Designing a minibinder against a Spo0A C-terminal domain

A tryptophan, set in a helix near the end of the chain, was the largest side chain at this binding site. It belonged to the target, a Lachnospiraceae protein containing the C-terminal domain of sporulation initiation factor Spo0A. All structures and outcomes described here were computed from models of the interface, not measured.

Target sequence: MVNTKIIADLPMELGIKRTYKGYFFLIAALELAITDQKNLLYMSKSIFPVIASRYDTTYSCIERNIRTAINAYWNSPDHREKLLAMSPYPLQKAPSVTAFIDILYWHLKNQEGGSLY

Starting minibinder, 72 residues: SAERERYLKALRPRVAGKKRMLRDLLAGAGPAEQKDIRKEMKRQMRALAKQLKGMGPYASVQILTNFVRQIN

The predicted pose of the binder on its target:
């Protein structure tokens, strides 16, 4: 089981800045995906509305804030190497919000030593 | 090359994980929901395979397209 400290640490270890609201939304998205894999499959239909309800905003605001945080991270070239090392494929541009969450999700699951077997 | 082998080493267990995810989700779903789950997984894997045709290792595209064919 992935614990909450490991989930909260991952965006910080990548270098995503906590000054972005999307930083905290990303942590919430990862927690939801780990709780129920259906959330990973249907991210925009399940994850973003739940987070939007928690923060009294819209799902498009949630998605936009996460995208803004990802783009800021990607445009800071000193930090890309950690994400590139996690990715199972080349990244030539900033990944989409759903691709980014998917990469981080499976990175976390693989660090558990196969708790999903 | 070594870089291409690294991508394959990272991709294979993730595809295996997605296959297990699909199996578990289907087991908990009725027939109509199973149809939606298969459709969405196919869509995501096809989109990723299409993305990789332009820049990823050919073996990675094959792994993804083989997974799509196996979804019933």
């Amino acid at each position: 089981m992935v614990n909450t400290k490991i989930i909260a640490d991952l965006p910080m270890e990548l270098g995503i800045k906590r000054t972005y609201k999307g930083y905290f939304f990303l942590i919430a998205a990862l927690e939801l995906a780990i709780t129920d894999q259906k959330n990973l499959l249907y991210m925009s239909k399940s994850i973003f509305p739940v987070i939007a309800s928690r923060y009294d905003t819209t799902y498009s605001c949630i998605e936009r804030n996460i995208r803004t945080a990802i783009n800021a991270y990607w445009n800071s070239p000193d930090h890309r190497e950690k994400l590139l090392a996690m990715s199972p494929y080349p990244l030539q541009k900033a990944p989409s919000v759903t691709a980014f969450i998917d990469i981080l999700y499976w990175h976390l699951k693989n660090q558990e030593g196969g708790s999903l077997y | 090359s070594a870089e291409r082998e690294r991508y394959l080493k990272a991709l294979r267990p993730r595809v295996a994980g997605k296959k297990r995810m699909l199996r578990d989700l289907l087991a908990g779903a009725g027939p109509a929901e199973q149809k939606d789950i298969r459709k969405e997984m196919k869509r995501q894997m096809r989109a990723l395979a299409k993305q990789l045709k332009g820049m990823g290792p050919y073996a990675s595209v094959q792994i993804l397209t083989n997974f799509v064919r196996q979804i019933n």

That tryptophan, target W106, met R14 and K18 on the binder's first helix, and K18 also formed a salt bridge with target D102. The target loop from P88 to Q92 lay against binder Y7, A10, L11, L48, L52 and M55. Another target patch, from Q37 to Y42, met binder M21, L25 and much of the second helix. Each trial modified the baseline, meaning the best design so far, and was compared with it.

Trial 1 made Q44→N in the binder's second helix, where glutamine hydrogen-bonded to the backbone of target L41. The substitution was expected to hurt greatly and was dropped. Asparagine found no stable partner, and binder I37 also lost its packing against target L41. The same amide, on a side chain one carbon shorter, probably could not reach the backbone.

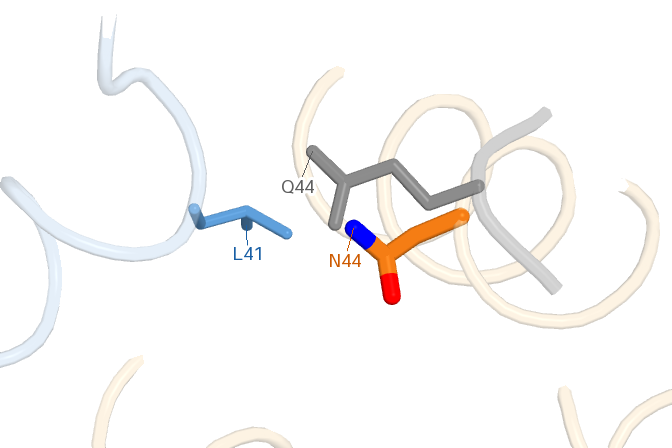
Binder Q44→N beside target L41, with the old side chain in gray, the new one in orange and the target in blue. In every panel, a dashed line is a polar contact in that particular model; the discussion ignores those that don't recur across predictions.

Trial 2 combined R6→E in the first helix with E40→I in the second. The arginine had grazed target L84, A85 and S87, while the glutamate lay against target L41 and Y42. Expected to hurt, the pair was set aside. Isoleucine kept both neighbors, but binder E6 had no lasting contact. Target Y42 gained a hydrogen bond with binder D36 and lost its backbone bond with binder I37. Either substitution could have been responsible.

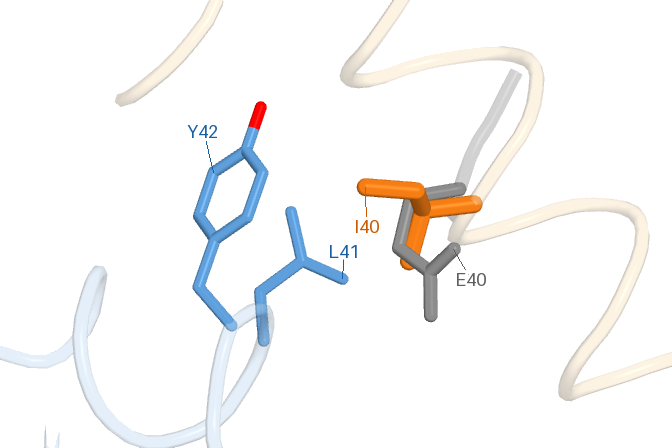
Binder E40→I with target L41 and Y42.

Trial 3 tested L52→I at a second-helix position resting on target Y89. No real change was expected, so leucine stayed. Isoleucine met the same ring, suggesting that this hydrophobic contact tolerated different branching.

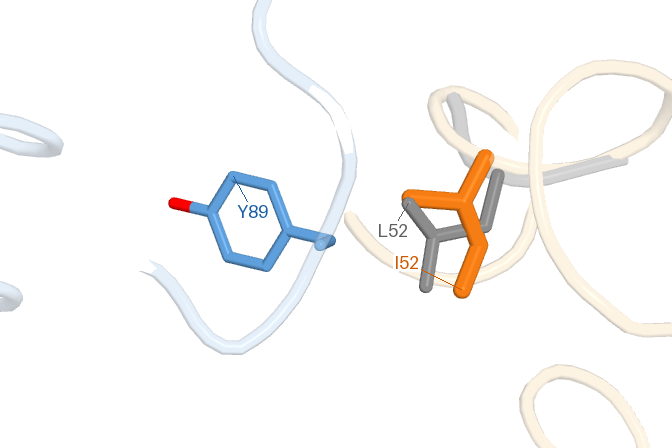
Binder L52→I next to target Y89.

Trial 4 introduced M41→Q and L48→Y in the second helix, where methionine touched target L41 and leucine touched target Y89. Together they were expected to hurt badly, and neither was kept. Glutamine hydrogen-bonded to the backbone of target L41, while tyrosine lay against target Y89 and A99 and bonded to D102. However, the binder shifted, losing the salt bridge from its E33 to target K38, along with the packing of its K18 on target W106 and its I37 on target L41. The new bonds apparently did not repay the disruption.

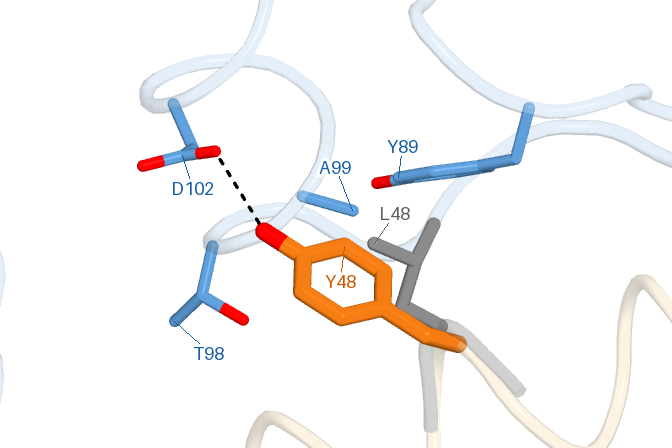
Binder L48→Y among target Y89, T98, A99 and D102, with the earlier binder superimposed on the variant's pose.

Trial 5 paired R20→E with Q44→K. The first-helix arginine had contacted target Y117, and the glutamine had bonded to the backbone of target L41. This combination was expected to hurt severely and was discarded. The variant could not be placed reliably on the target, so no contacts could explain the result. Losing the glutamine was a plausible contributor, given trial 1, but the charge reversal could also have mattered.

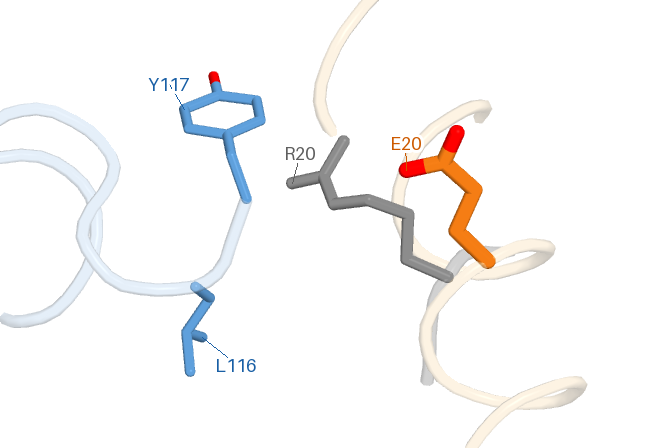
Binder R20→E near target L116 and Y117, with the variant superimposed on the earlier pose.

Trial 6 made R14→Y in the first helix and Q70→E in the third. The arginine had lain against target P88 and W106 and bonded to the backbone of M86, whereas the glutamine had no regular partner on the target. The pair was expected to help and became the baseline. Tyrosine retained the P88 and W106 contacts and hydrogen-bonded to target D102, although binder L11 lost touch with P88. A ring tipped with a hydroxyl plausibly suited this mix of nonpolar rings and an acid. Binder E70 made no steady contact, but its contribution was not tested separately.

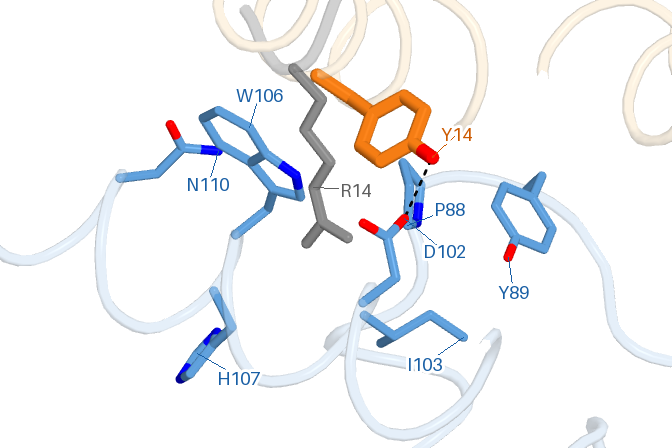
Binder R14→Y with nearby target residues, including P88, D102 and W106.

Trial 7 shortened the second-helix acid that formed a salt bridge with target K38, through E33→D. The expected effect was negligible, and glutamate remained. Aspartate preserved the bridge, so charge seemed more important here than length.

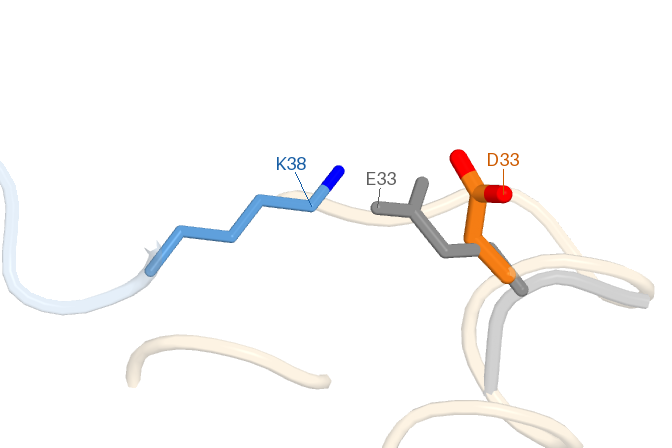
Binder E33→D beside target K38.

Trial 8 placed G17→Y and R20→M in the first helix, at positions that only brushed target W106 in the baseline. These substitutions were expected to hurt and were not retained. Tyrosine settled against target Y105 and W106, while methionine found no stable contact. Despite added packing elsewhere, binder K18 and M21 both lost W106. The large ring may have displaced useful neighbors, though its effect was not isolated.

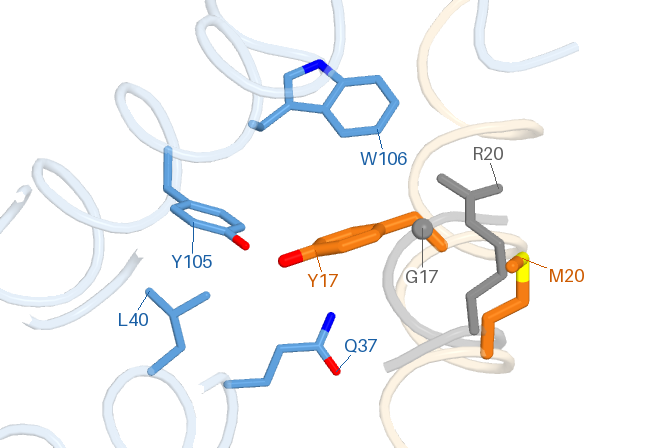
Binder G17→Y and R20→M with target Q37, L40, Y105 and W106.

Trial 9 joined G17→F with M21→E. The glycine had skimmed target W106, and the methionine, a helical turn away, had spanned target Q37, L40, L41 and W106. The pair was expected to hurt, leaving the baseline unchanged. Phenylalanine reached target Y105, W106 and K109, but binder K18 lost W106, and the glutamate hardly engaged the methionine's former partners. Both bulk beside the tryptophan and charge beside the leucines were possible causes.

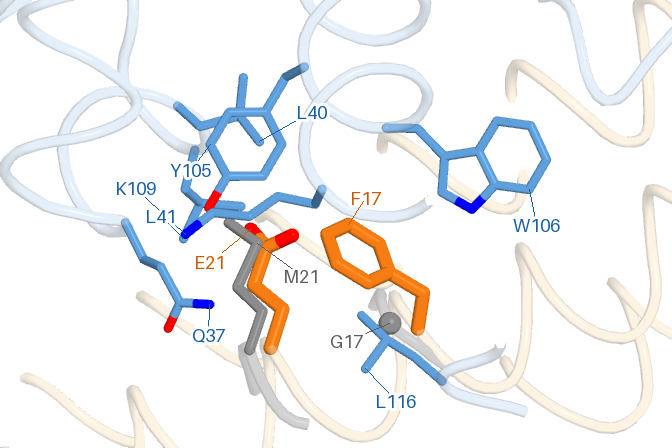
Binder G17→F and M21→E with target residues including Q37, L40, L41, Y105, W106 and K109.

Trial 10 tested Y14→I with I37→K. The tyrosine had contacted target P88, W106 and D102, while the second-helix isoleucine touched target L41 and made a backbone hydrogen bond with Y42. The changes were expected to hurt a great deal, and both were dropped. Binder I14 still met P88 and W106 but had no hydroxyl to offer D102. Binder K37 lay along target L41 and Y42 without the backbone bond, and the salt bridge to target K38 disappeared, perhaps because of the added positive charge nearby. These polar losses probably outweighed contacts gained elsewhere.

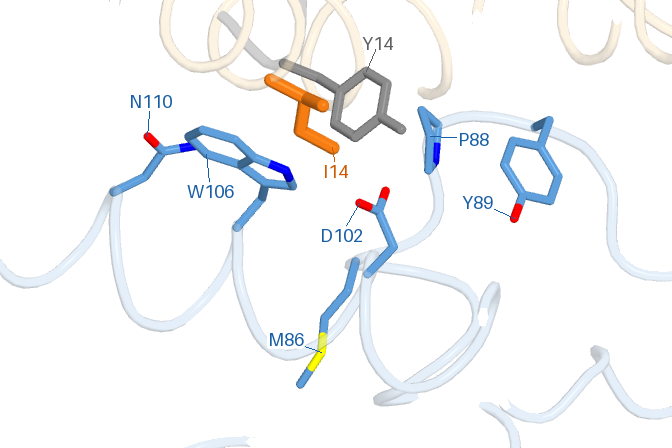
Binder Y14→I among target M86, P88, Y89, D102, W106 and N110.

Trial 11 made M41→W and L52→V in the second helix. In this baseline the methionine only grazed target L41, and the leucine covered target Y89 and P90. The combination, expected to hurt, was not carried forward. Tryptophan packed against target L41, while valine kept Y89 but lost P90. Valine may have been too short or tryptophan too bulky, and the trial could not distinguish the two.

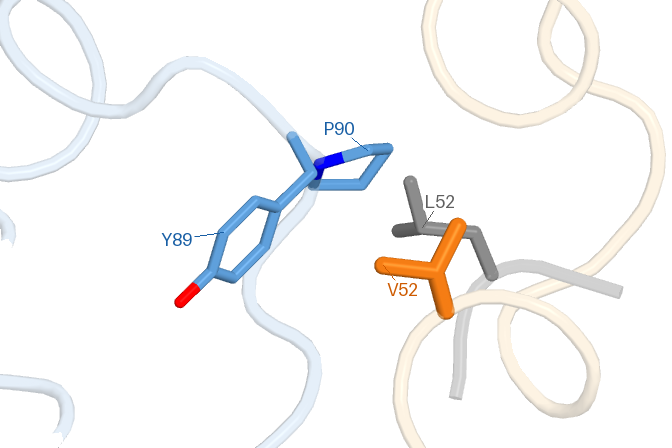
Binder L52→V beside target Y89 and P90.

Trial 12 introduced P13→K in the first helix, where proline made only glancing contact with target N110. This substitution was expected to help, and it entered the baseline. Lysine packed against N110, and neighboring binder Y14 added packing against target D102. Proline lacks the backbone amide hydrogen that helices use, so the gain may have reflected a more regular helix as well as lysine's reach.

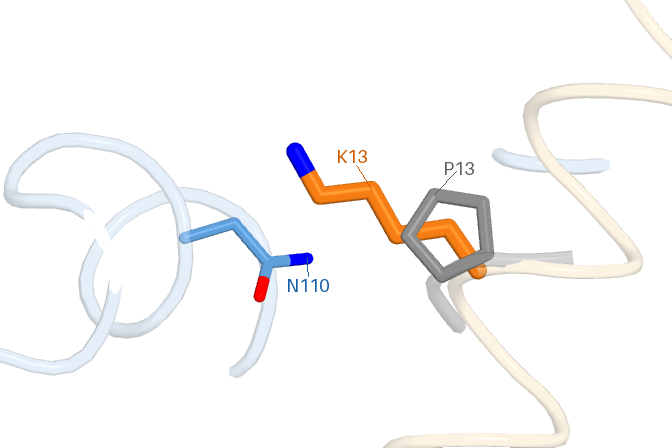
Binder P13→K next to target N110.

Trial 13 combined G17→N with P57→Q. The glycine had lightly touched target W106, and the proline, in a binder loop, had no persistent target contact. Together they were expected to help, and both were carried forward. Asparagine rested on W106 and hydrogen-bonded to target N110, while glutamine met target P90. A compact amide seemed to fit beside the tryptophan without displacing its other partners, although the credit belonged to the pair.

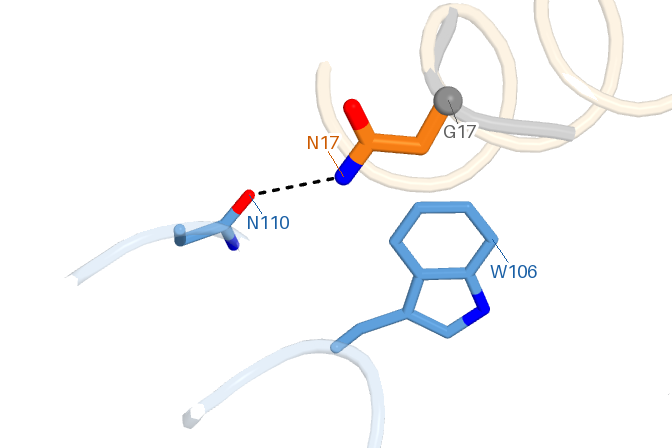
Binder G17→N with target W106 and N110.

Trial 14 made I37→M, replacing the residue that touched target L41 and shared a backbone hydrogen bond with Y42. It was expected neither to help nor to hurt, so isoleucine stayed. Methionine preserved those interactions and also reached target K38. Another nonpolar side chain apparently served equally well, with little value in the extra contact.

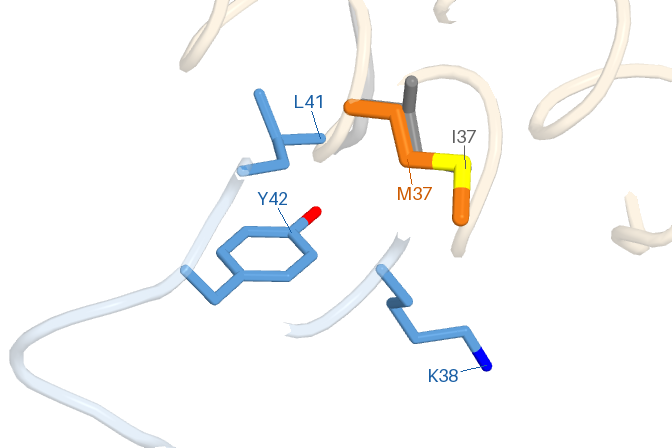
Binder I37→M among target K38, L41 and Y42.

Trial 15 tested R20→K at a first-helix position that by then had no stable target partner. The prediction was essentially unchanged, and the baseline kept arginine. Lysine found no partner either, which probably explained the indifference.

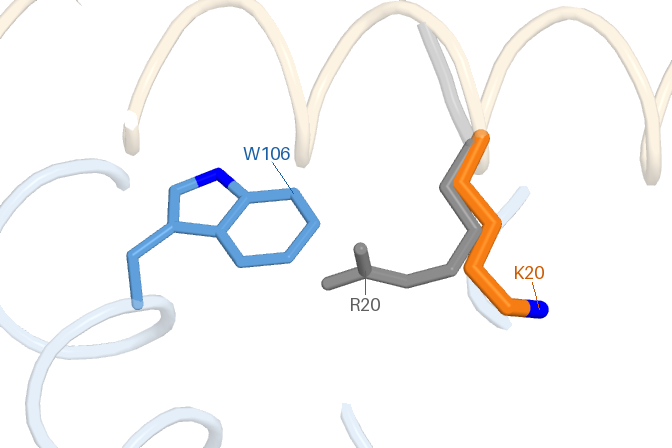
Binder R20→K near target W106.

Trial 16 applied Q57→N to the loop residue lying against target P90. Little difference was expected, and glutamine was retained. Asparagine only skimmed P90, suggesting that this contact mattered little. The gain in trial 13 therefore more likely came from binder N17, from removing the loop proline, or from both.

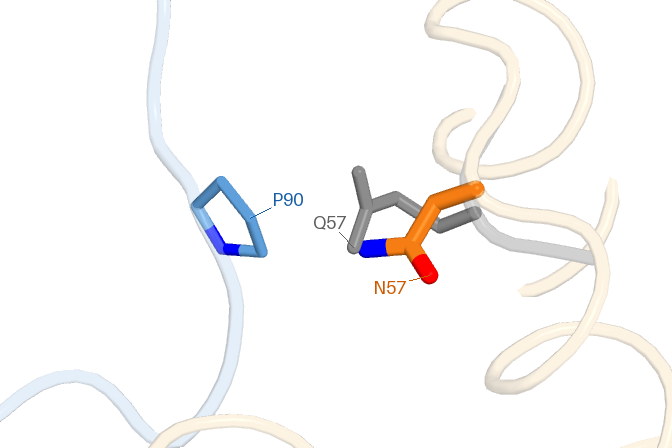
Binder Q57→N beside target P90.

Trial 17 made Q51→I in the second helix, where glutamine brushed target Y89. The substitution was expected to be neutral and was not adopted. Isoleucine made no lasting contact, so the position seemed too peripheral to reward a hydrophobic side chain.

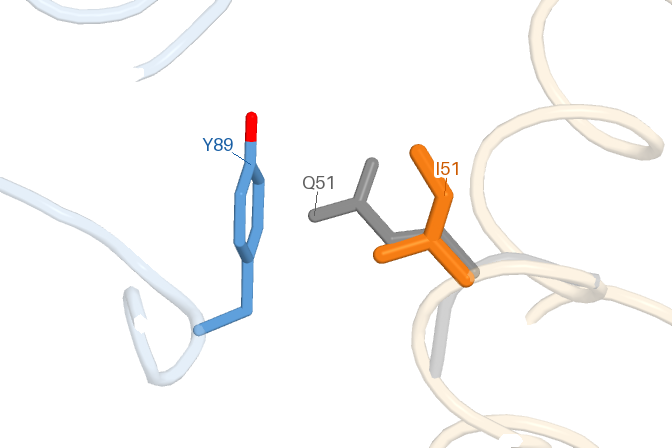
Binder Q51→I near target Y89.

Trial 18 paired N17→I with E40→Y. The asparagine had touched target W106 and bonded to N110, and the glutamate had lain against target L41 and Y42. The pair was expected to hurt, and the baseline stood. Isoleucine met target W106 and Y117 but gave up the N110 bond, while tyrosine kept the glutamate's neighbors and bonded to target K45. Meanwhile, binder K18 and M21 lost W106, and binder Q44 lost its bond to target L41. Those losses likely outweighed the new contacts, though neither substitution could be blamed alone.

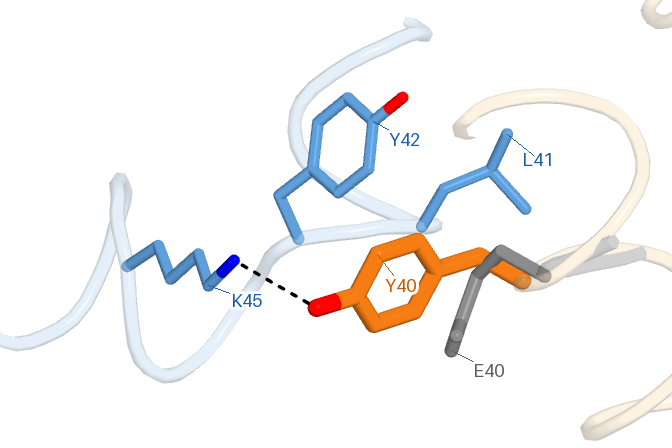
Binder E40→Y with target L41, Y42 and K45.

The best design overall came from trial 13 and carried P13→K, R14→Y, G17→N, P57→Q and Q70→E. Together these substitutions were expected to help greatly relative to the start, and the interface was predicted with confidence.

Final sequence: SAERERYLKALRKYVANKKRMLRDLLAGAGPAEQKDIRKEMKRQMRALAKQLKGMGQYASVQILTNFVREIN

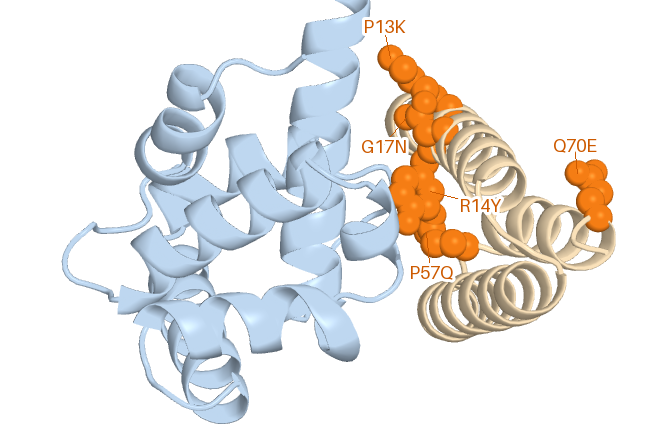
The whole final complex, with the target in pale blue, the binder in pale orange and side chains that differ from the start as orange spheres.

Around target W106, the predictions favored side chains that combined packing with a polar bond: binder Y14 and K18 reaching target D102, and a compact N17 reaching target N110. They also preferred lysine to proline at binder position 13. On the target patch from Q37 to Y42, the favored design used nonpolar binder residues at 21, 25, 37 and 41, an acid of either length at 33, glutamate at 40 and, most clearly, the full reach of glutamine at 44. The target loop from P88 to Q92 was covered by largely hydrophobic binder Y7, A10, L48, L52 and M55, with isoleucine tolerated at 52.

The predictions argued directly against shortening binder Q44. Less certainly, because the evidence came from paired substitutions, they disfavored bulky hydrophobic residues at binder position 17, charges at 21 or 37, tyrosine at 48, isoleucine at 14, and the replacements tried at 40 and 41. Across the site, they favored adding contacts only where the existing hold on target W106, L41 and K38 survived.